Engineer: What surface of the target does the binder cover?

Analyst: The target is a Zn-ribbon domain-containing OB-fold protein from Haloarchaeobius. The binder, a nanobody, covers a helix rich in aspartate and alanine, along with neighboring strands and loops.

Engineer: The target sequence is: MSRASAHPGYDDFLDAIDADAGYYLHCQSGHGVVPPARRCPVCGDVELEKRQLPETGVLEDVTTIHVAPTAFEGAAPYHVGLARFGSVTVTGRVRGLDDAETATGTDVVPSAEPAASGDARLLVLRPTE

The starting nanobody, numbered sequentially rather than by an antibody scheme, is: QVQLQESGGGLEQPGGSLRLSCATSGVSVSKLTVGWYRQAPGKQRELVATFRPRRRSYYADFVEGRFTISRDNAKNTVYLQMNGLRPEDTAVYYCHALLYSLRDYSRDRYWGQGTQVTVSS

Predicted structure:
């Protein structure tokens, strides 16, 4: 999304991650929004403010995808994780772990990385190590 | 005005080494997110490595531990040390920089002109 400053788009979010300046959006009622959206999914507020994402999160859940959607064809199997970064929960691809399904509790950092092929990027959760 | 100048490419034998340099001007390199891409004839440009000052730098899977990215702030330069070179590493290597500001949410991207790396067999 190339227009509104209050709706920065997913590419801007990934660029910020790349620049070690990751953020989430915060509505006037105090709800955190990640990934970026045009309005808060809890209260509908459109006045959203960038807040700095904590540098590390804790991996809370990991799921293995054995049959990929068409956009990720050829990338399966791969892991998707849910990590807590302070007050917000971030979903991303899990990479850099030998046994990702037993990695709950691992400290992770966000990383903007290429998908299996093409120019598309996705959010990856990697161990801090 | 931000400019990137690559150097250090050339012809090398398999198993050999090269060090690529990306000299930056117009801004302190410490304010940039700098990485290396490569493009072989007939293929898409692909990310090789991204320097990360406060955590482990990113490397593509095909690097397999052979390359190391580093930054020298005093020389305003980012390097890619390439060891264990293979014929499939043959490509034009491009330096890429992102200038991102949390203050005004601006972002600017810069590319160098590229440096050729050729690994013969």
């Amino acid at each position: 999304m190339s227009r509104a400053s209050a709706h920065p788009g997913y590419d801007d979010f990934l660029d910020a991650i790349d620049a070690d300046a990751g953020y989430y959006l915060h509505c006037q009622s105090g709800h955190g929004v990640v990934p970026p959206a045009r309005r808060c999914p809890v209260c509908g507020d459109v006045e959203l403010e960038k807040r700095q994402l904590p540098e590390t999160g804790v991996l809370e859940d990991v799921t293995t995808i054995h049959v990929a959607p068409t956009a990720f064809e050829g990338a399966a199997p791969y892991h998707v994780g849910l990590a807590r970064f302070g007050s917000v929960t971030v979903t991303g691809r899990v990479r850099g772990l030998d046994d990702a399904e037993t990695a709950t509790g691992t400290d992770v950092v966000p990383s903007a990385e290429p998908a299996a092929s093409g120019d598309a990027r996705l959010l990856v959760l990697r161990p801090t190590e | 005005q931000v400019q990137l100048q690559e150097s250090g490419g050339g012809l090398e034998q398999p198993g050999g080494s090269l060090r690529l340099s990306c000299a930056t001007s117009g801004v302190s390199v410490s304010k940039l997110t700098v990485g290396w891409y490569r493009q072989a004839p007939g293929k898409q440009r692909e990310l090789v490595a991204t320097f990360r000052p406060r955590r482990r730098s990113y490397y593509a899977d095909f690097v397999e531990g052979r390359f190391t990215i580093s930054r020298d702030n005093a020389k305003n330069t980012v390097y890619l040390q390439m060891n264990g070179l293979r014929p499939e590493d043959t490509a034009v290597y491009y330096c890429h920089a992102l200038l991102y500001s949390l203050r005004d949410y601006s972002r600017d991207r810069y590319w160098g002109q590229g440096t050729q790396v050729t690994v013969s067999s």

Analyst: All structures here are models, and the binding outcomes are predicted from them, not measured. Each round edits the parent, the best design so far.

Engineer: Round one changes Thr33 to Ile, Arg55 to Leu and Tyr100 to Arg. What happens?

Analyst: In CDR1, Thr33 rests on target Asp18 and Ala19. In CDR2, Arg55 forms a salt bridge with target Asp20 and hydrogen-bonds to the backbone of Ile17 and Pro110. In CDR3, Tyr100 hydrogen-bonds to target Asp12 and Lys50 and covers Ala16, Ala19 and Ala21. Predicted affinity falls sharply. No reliable pose emerges, perhaps because several polar links go at once.

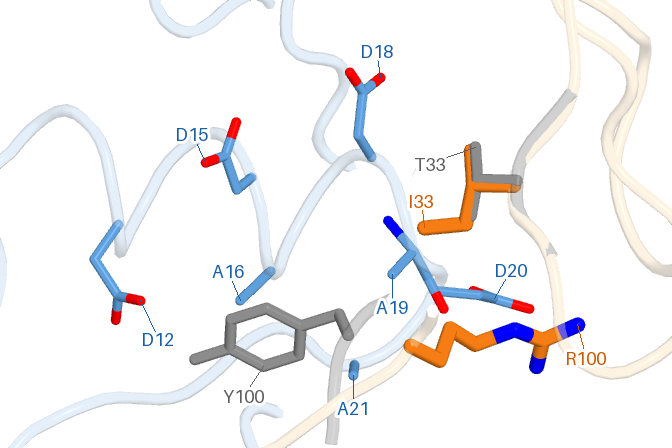
Tyr100 to Arg and Thr33 to Ile are overlaid on the parent's pose near target Asp12, Asp18 and Ala19, with old side chains gray, new ones orange and target residues blue. The close-ups each come from a single predicted structure, whose polar contacts are dashed; only those that persist from model to model count as bonds in the text.

Engineer: What about Leu98 to His with Tyr100 to Lys?

Analyst: Leu98 lies against target Asp15, beside the alanines under the binder's Tyr100. The pair comes out far behind in the prediction, with its placement uncertain. Lysine suits an acidic surface but probably cannot replace a ring lying over alanines.

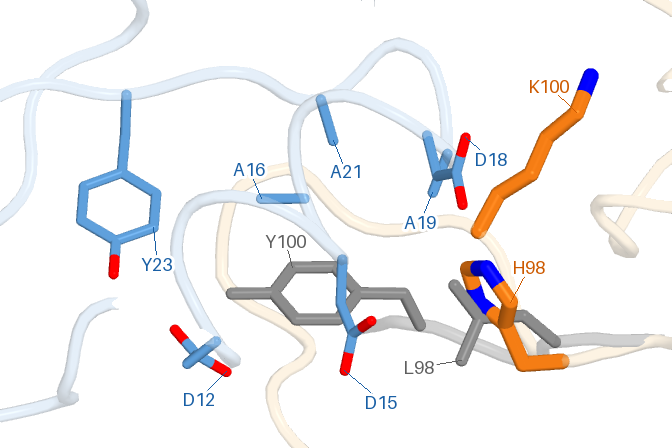
Tyr100 to Lys and Leu98 to His are overlaid on the parent's pose near target Asp12, Asp15 and Ala16.

Engineer: And Tyr58 to Phe, Leu98 to Ile and Leu102 to Arg?

Analyst: On the target, Tyr58 touches Glu113 and Pro114, Leu98 touches Asp15, and Leu102 touches Ala21. Computed binding goes down steeply. Without a dependable pose, contacts cannot say which edit is responsible.

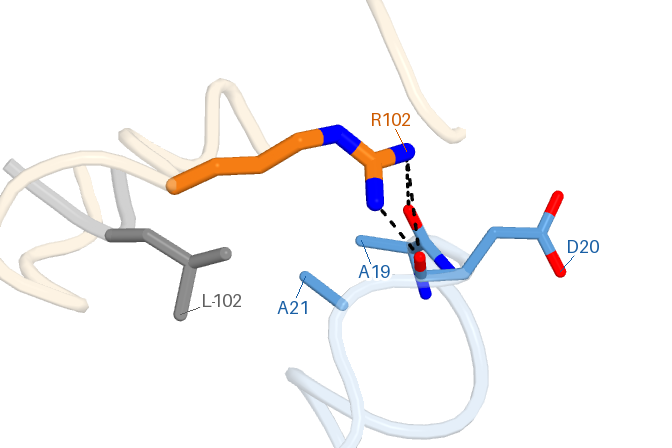
Leu102 to Arg appears beside target Ala19, Asp20 and Ala21.

Engineer: How do Arg55 to Lys, Tyr100 to Phe and Tyr105 to Ile fare?

Analyst: Arg55 and Tyr100 hold target Asp20 and Asp12, respectively, while Tyr105 leans on target Lys50. The calculation strongly disfavors this set and settles on no clear pose. Keeping charge and ring may be insufficient when arginine's branched hydrogen-bonding head and tyrosine's hydroxyl are gone.

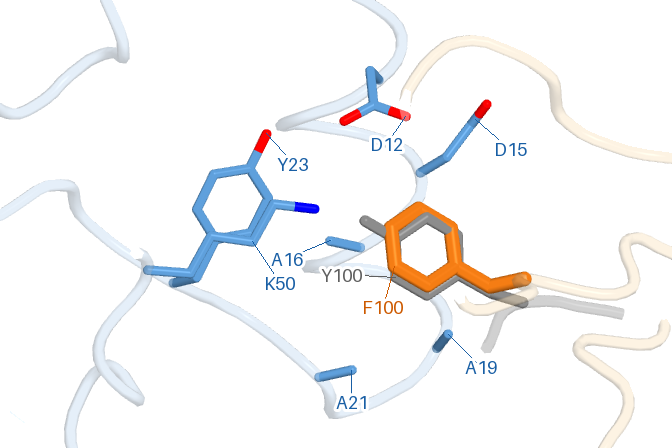
Tyr100 to Phe is shown among target Asp12, Ala16, Ala19 and Lys50.

Engineer: What does Arg107 to Tyr do alone?

Analyst: Arg107 forms salt bridges with target Asp12 and Asp15 and hydrogen-bonds to the Asp11 backbone. Predicted binding is greatly reduced. The pose becomes uncertain; a bulky, neutral ring presumably fits poorly against these carboxylates.

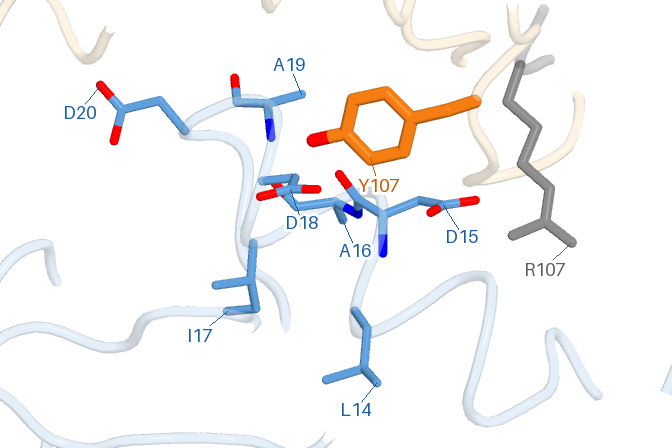
Arg107 to Tyr is overlaid on the parent's pose near target Asp15, Asp18 and Ala19.

Engineer: And Leu102 to Pro?

Analyst: Leu102 sits against target Ala21. Predicted affinity rises, and this becomes the parent. Proline keeps that contact, and its backbone hydrogen-bonds to target Lys50. The binder's Tyr105 gains contact with target Pro8 and Asp12, and its Arg56 with target Glu129. Proline may hold CDR3 in a shape that fits.

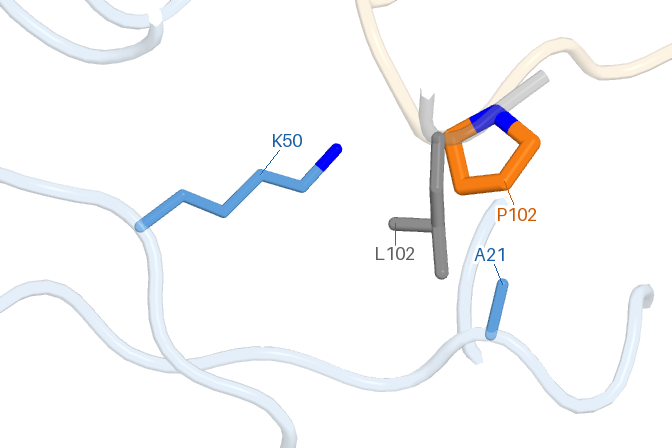
Leu102 to Pro appears with target Ala21 and Lys50.

Engineer: What about Thr33 to Val with Arg56 to Ile?

Analyst: Thr33 now touches target Asp18; Arg56 touches target Glu129 but lies near the similarly charged Arg126. The pair comes out ahead in the prediction and is carried forward. Val33 covers target Asp18 and Ala19, Ile56 retains the Glu129 contact, and Tyr100 also reaches target Asp15. Closer packing or relief of repulsion could explain it.

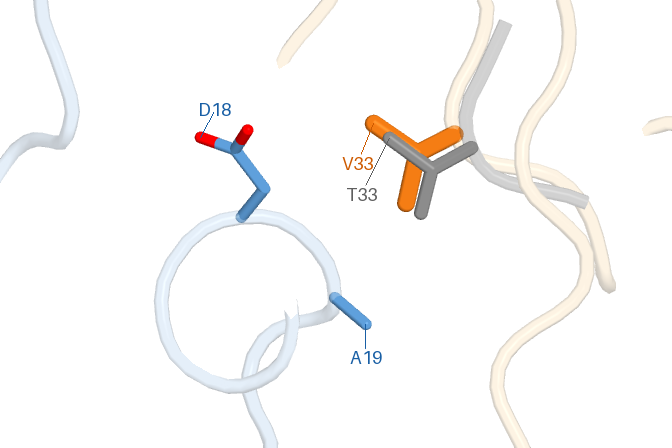
Thr33 to Val is shown against target Asp18 and Ala19.

Engineer: How about Arg103 to Asp?

Analyst: Arg103 has no lasting contact with the target. Predicted binding is essentially unchanged, so the parent stays. Aspartate makes none either, which probably explains why reversing the charge matters little.

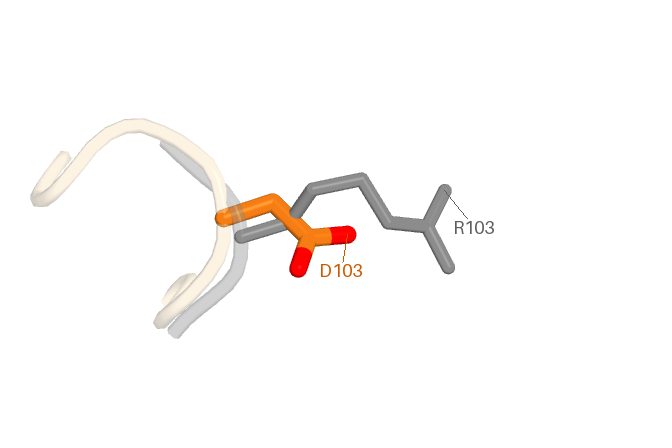
Arg103 to Asp is shown with no target residue close enough to draw.

Engineer: And Tyr100 to Phe with Pro102 to Tyr?

Analyst: Tyr100 hydrogen-bonds to target Asp12, and the Pro102 backbone to target Lys50. Computed binding goes down. Phe100 still covers the alanines and Tyr102 bonds to the target's Ala19 backbone, but both earlier bonds vanish, and Tyr105 leaves target Pro8 and Asp12. Those losses likely outweigh the gains.

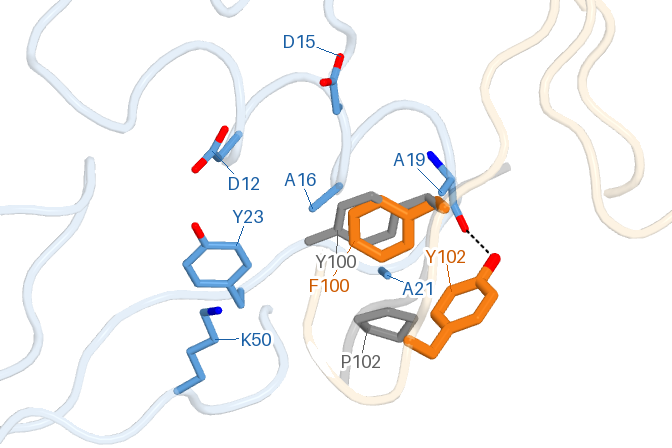
Tyr100 to Phe and Pro102 to Tyr appear near target Asp12, Ala19, Ala21 and Lys50.

Engineer: What follows from Arg54 to Tyr with Tyr105 to Val?

Analyst: Arg54 touches target Asp20 and forms a salt bridge with Glu55. Tyr105 spans target Ala6, Pro8, Asp12, Tyr23 and Lys50. Predicted affinity falls. Tyr54 only grazes Asp20, and Val105 scarcely reaches Asp12 and Lys50, so little seems to replace what is lost.

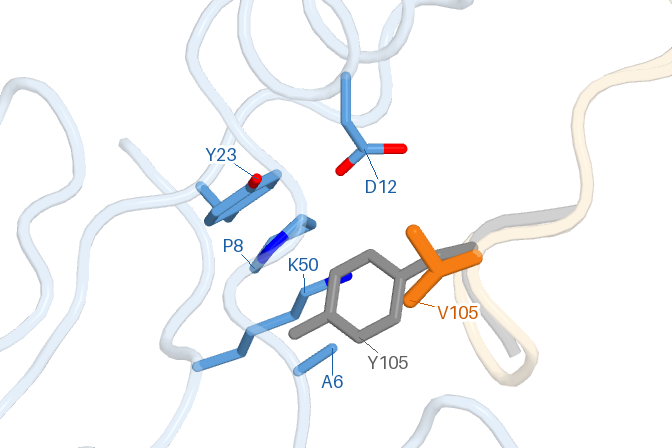
Tyr105 to Val is shown with target Pro8, Asp12, Tyr23 and Lys50.

Engineer: And Arg55 to Trp with Tyr58 to Arg?

Analyst: Arg55 links target Asp20 and nearby backbone, while Tyr58 lies on target Glu113 and Pro114. This round is heavily disfavored by the calculation. No trustworthy pose results, plausibly because tryptophan cannot reproduce arginine's polar network.

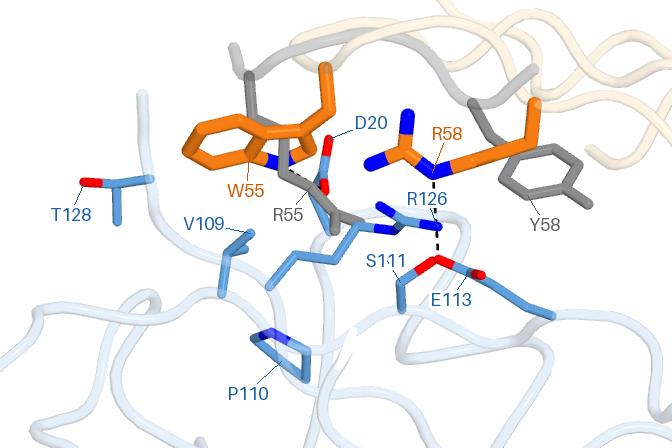
Arg55 to Trp and Tyr58 to Arg are overlaid on the parent's pose near target Asp20, Pro110 and Glu113.

Engineer: What about Arg52 to Asn with Pro102 to Trp?

Analyst: Arg52 pairs with target Asp18 and hydrogen-bonds to Ser111; Pro102 meets target Ala21 and Lys50. Predicted binding is much reduced. Asn52 bonds to Asp18, and Trp102 keeps proline's contacts while reaching target Arg51. However, the binder shifts, and its Arg54 and Arg55 lose their salt bridges, which probably costs more than the added packing returns.

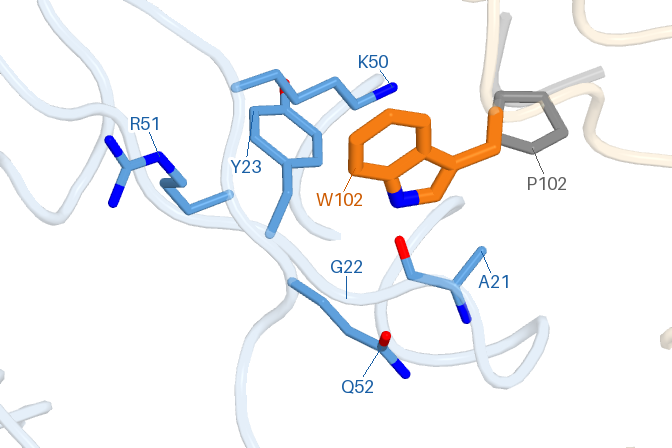
Pro102 to Trp appears beside target Ala21, Lys50 and Arg51.

Engineer: How do Ser101 to Asp, Tyr105 to Ser and Arg107 to Ser fare?

Analyst: Ser101 makes no consistent contact, Tyr105 covers the patch around target Asp12 and Lys50, and Arg107 pairs with target Asp12 and Asp15. Computed binding goes up, and all three edits are kept. Ser105 hydrogen-bonds to Asp12 and Lys50, Ser107 bonds to Asp15, and Asp101 stays free of steady contact. Short polar side chains may fit this patch more snugly, though no edit is isolated.

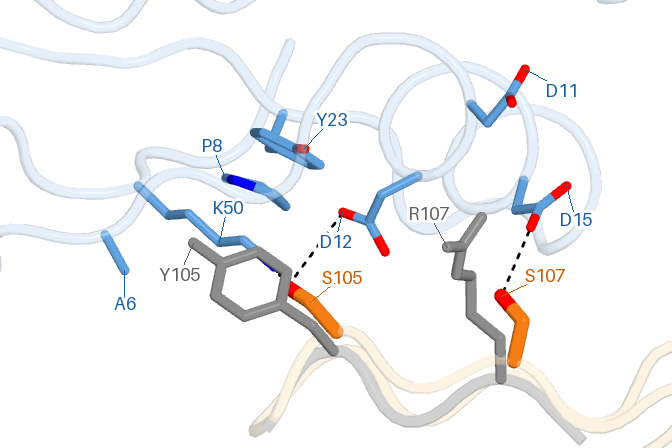
Tyr105 to Ser and Arg107 to Ser are shown with target Asp12, Asp15 and Lys50.

Engineer: And Pro53 to Phe, Arg55 to Gln and Ser105 to Glu?

Analyst: Pro53 brushes target Asp20, Arg55 holds that aspartate and nearby backbone, and Ser105 links target Asp12 and Lys50. The variant comes out far behind in the prediction. Phe53 covers target Ala19 and Asp20, but Gln55 loses arginine's contacts, and Glu105 pairs with Lys50 while sitting near the negative Asp12. The lost anchor and that repulsion are likely causes.

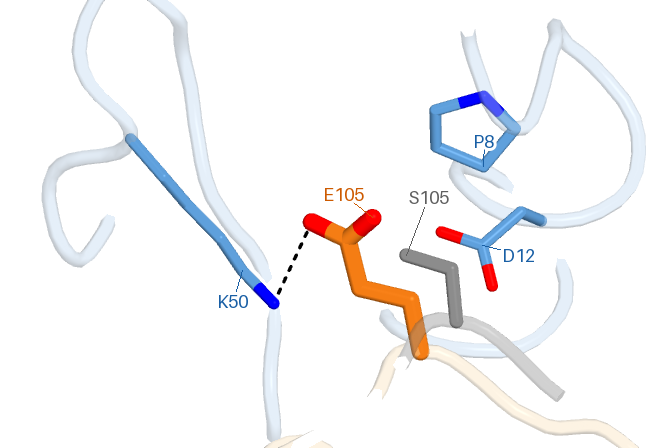
Ser105 to Glu appears near target Pro8, Asp12 and Lys50.

Engineer: What about Arg52 to Tyr with Ser105 to Tyr?

Analyst: Arg52 hydrogen-bonds to target Ser111, and Ser105 to target Asp12 and Lys50. Predicted affinity falls. Tyr52 bonds to target Asp18 instead, and Tyr105 regains packing but lacks serine's bonds. Either trade could be responsible.

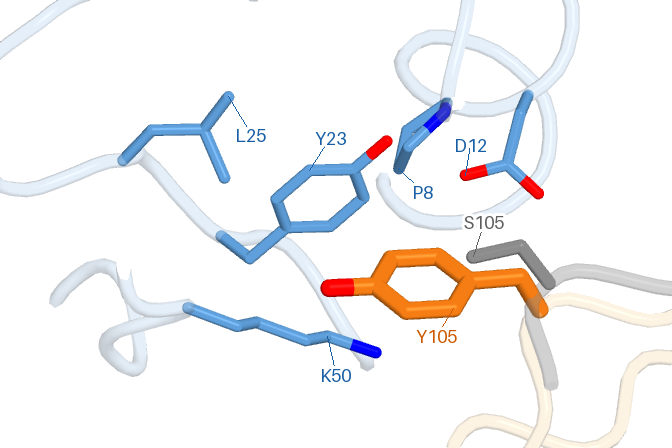
Ser105 to Tyr is shown among target Pro8, Asp12, Tyr23 and Lys50.

Engineer: Which design is best overall?

Analyst: The one carrying Val33, Ile56, Asp101, Pro102, Ser105 and Ser107. Its predicted binding is greatly improved over the start, with a confidently modeled interface. Its sequence is: QVQLQESGGGLEQPGGSLRLSCATSGVSVSKLVVGWYRQAPGKQRELVATFRPRRISYYADFVEGRFTISRDNAKNTVYLQMNGLRPEDTAVYYCHALLYDPRDSSSDRYWGQGTQVTVSS

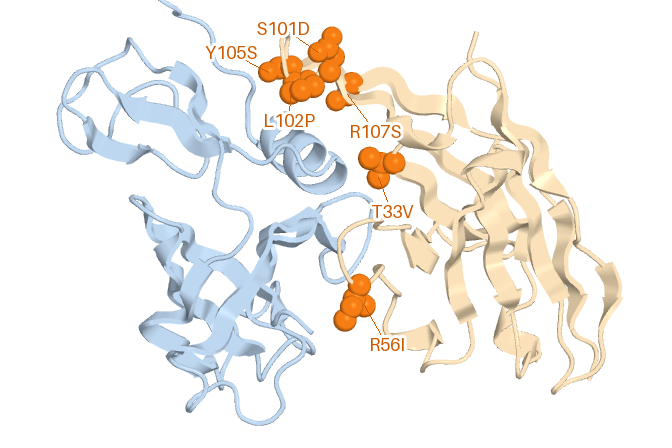
The whole final complex shows the target pale blue, the binder pale orange and side chains that differ from the start as orange spheres.

Engineer: So what does this target want from a binder?

Analyst: In CDR2, the predictions favor arginines: Arg55 for target Asp20 and nearby backbone, Arg54 for target Glu55, and Arg52 for target Ser111. In CDR3, they favor Tyr100, with its ring over the target's alanines and its hydroxyl at Asp12. Every round replacing one of these falls behind, though always alongside other edits.

They also favor proline at 102, the only gain traced to a single edit, nonpolar side chains at 33 and 56, and small hydrogen-bonding ones at 105 and 107. They argue against tyrosine at 107 and, less directly, large aromatics at 102 or a negative charge at 105, beside target Asp12.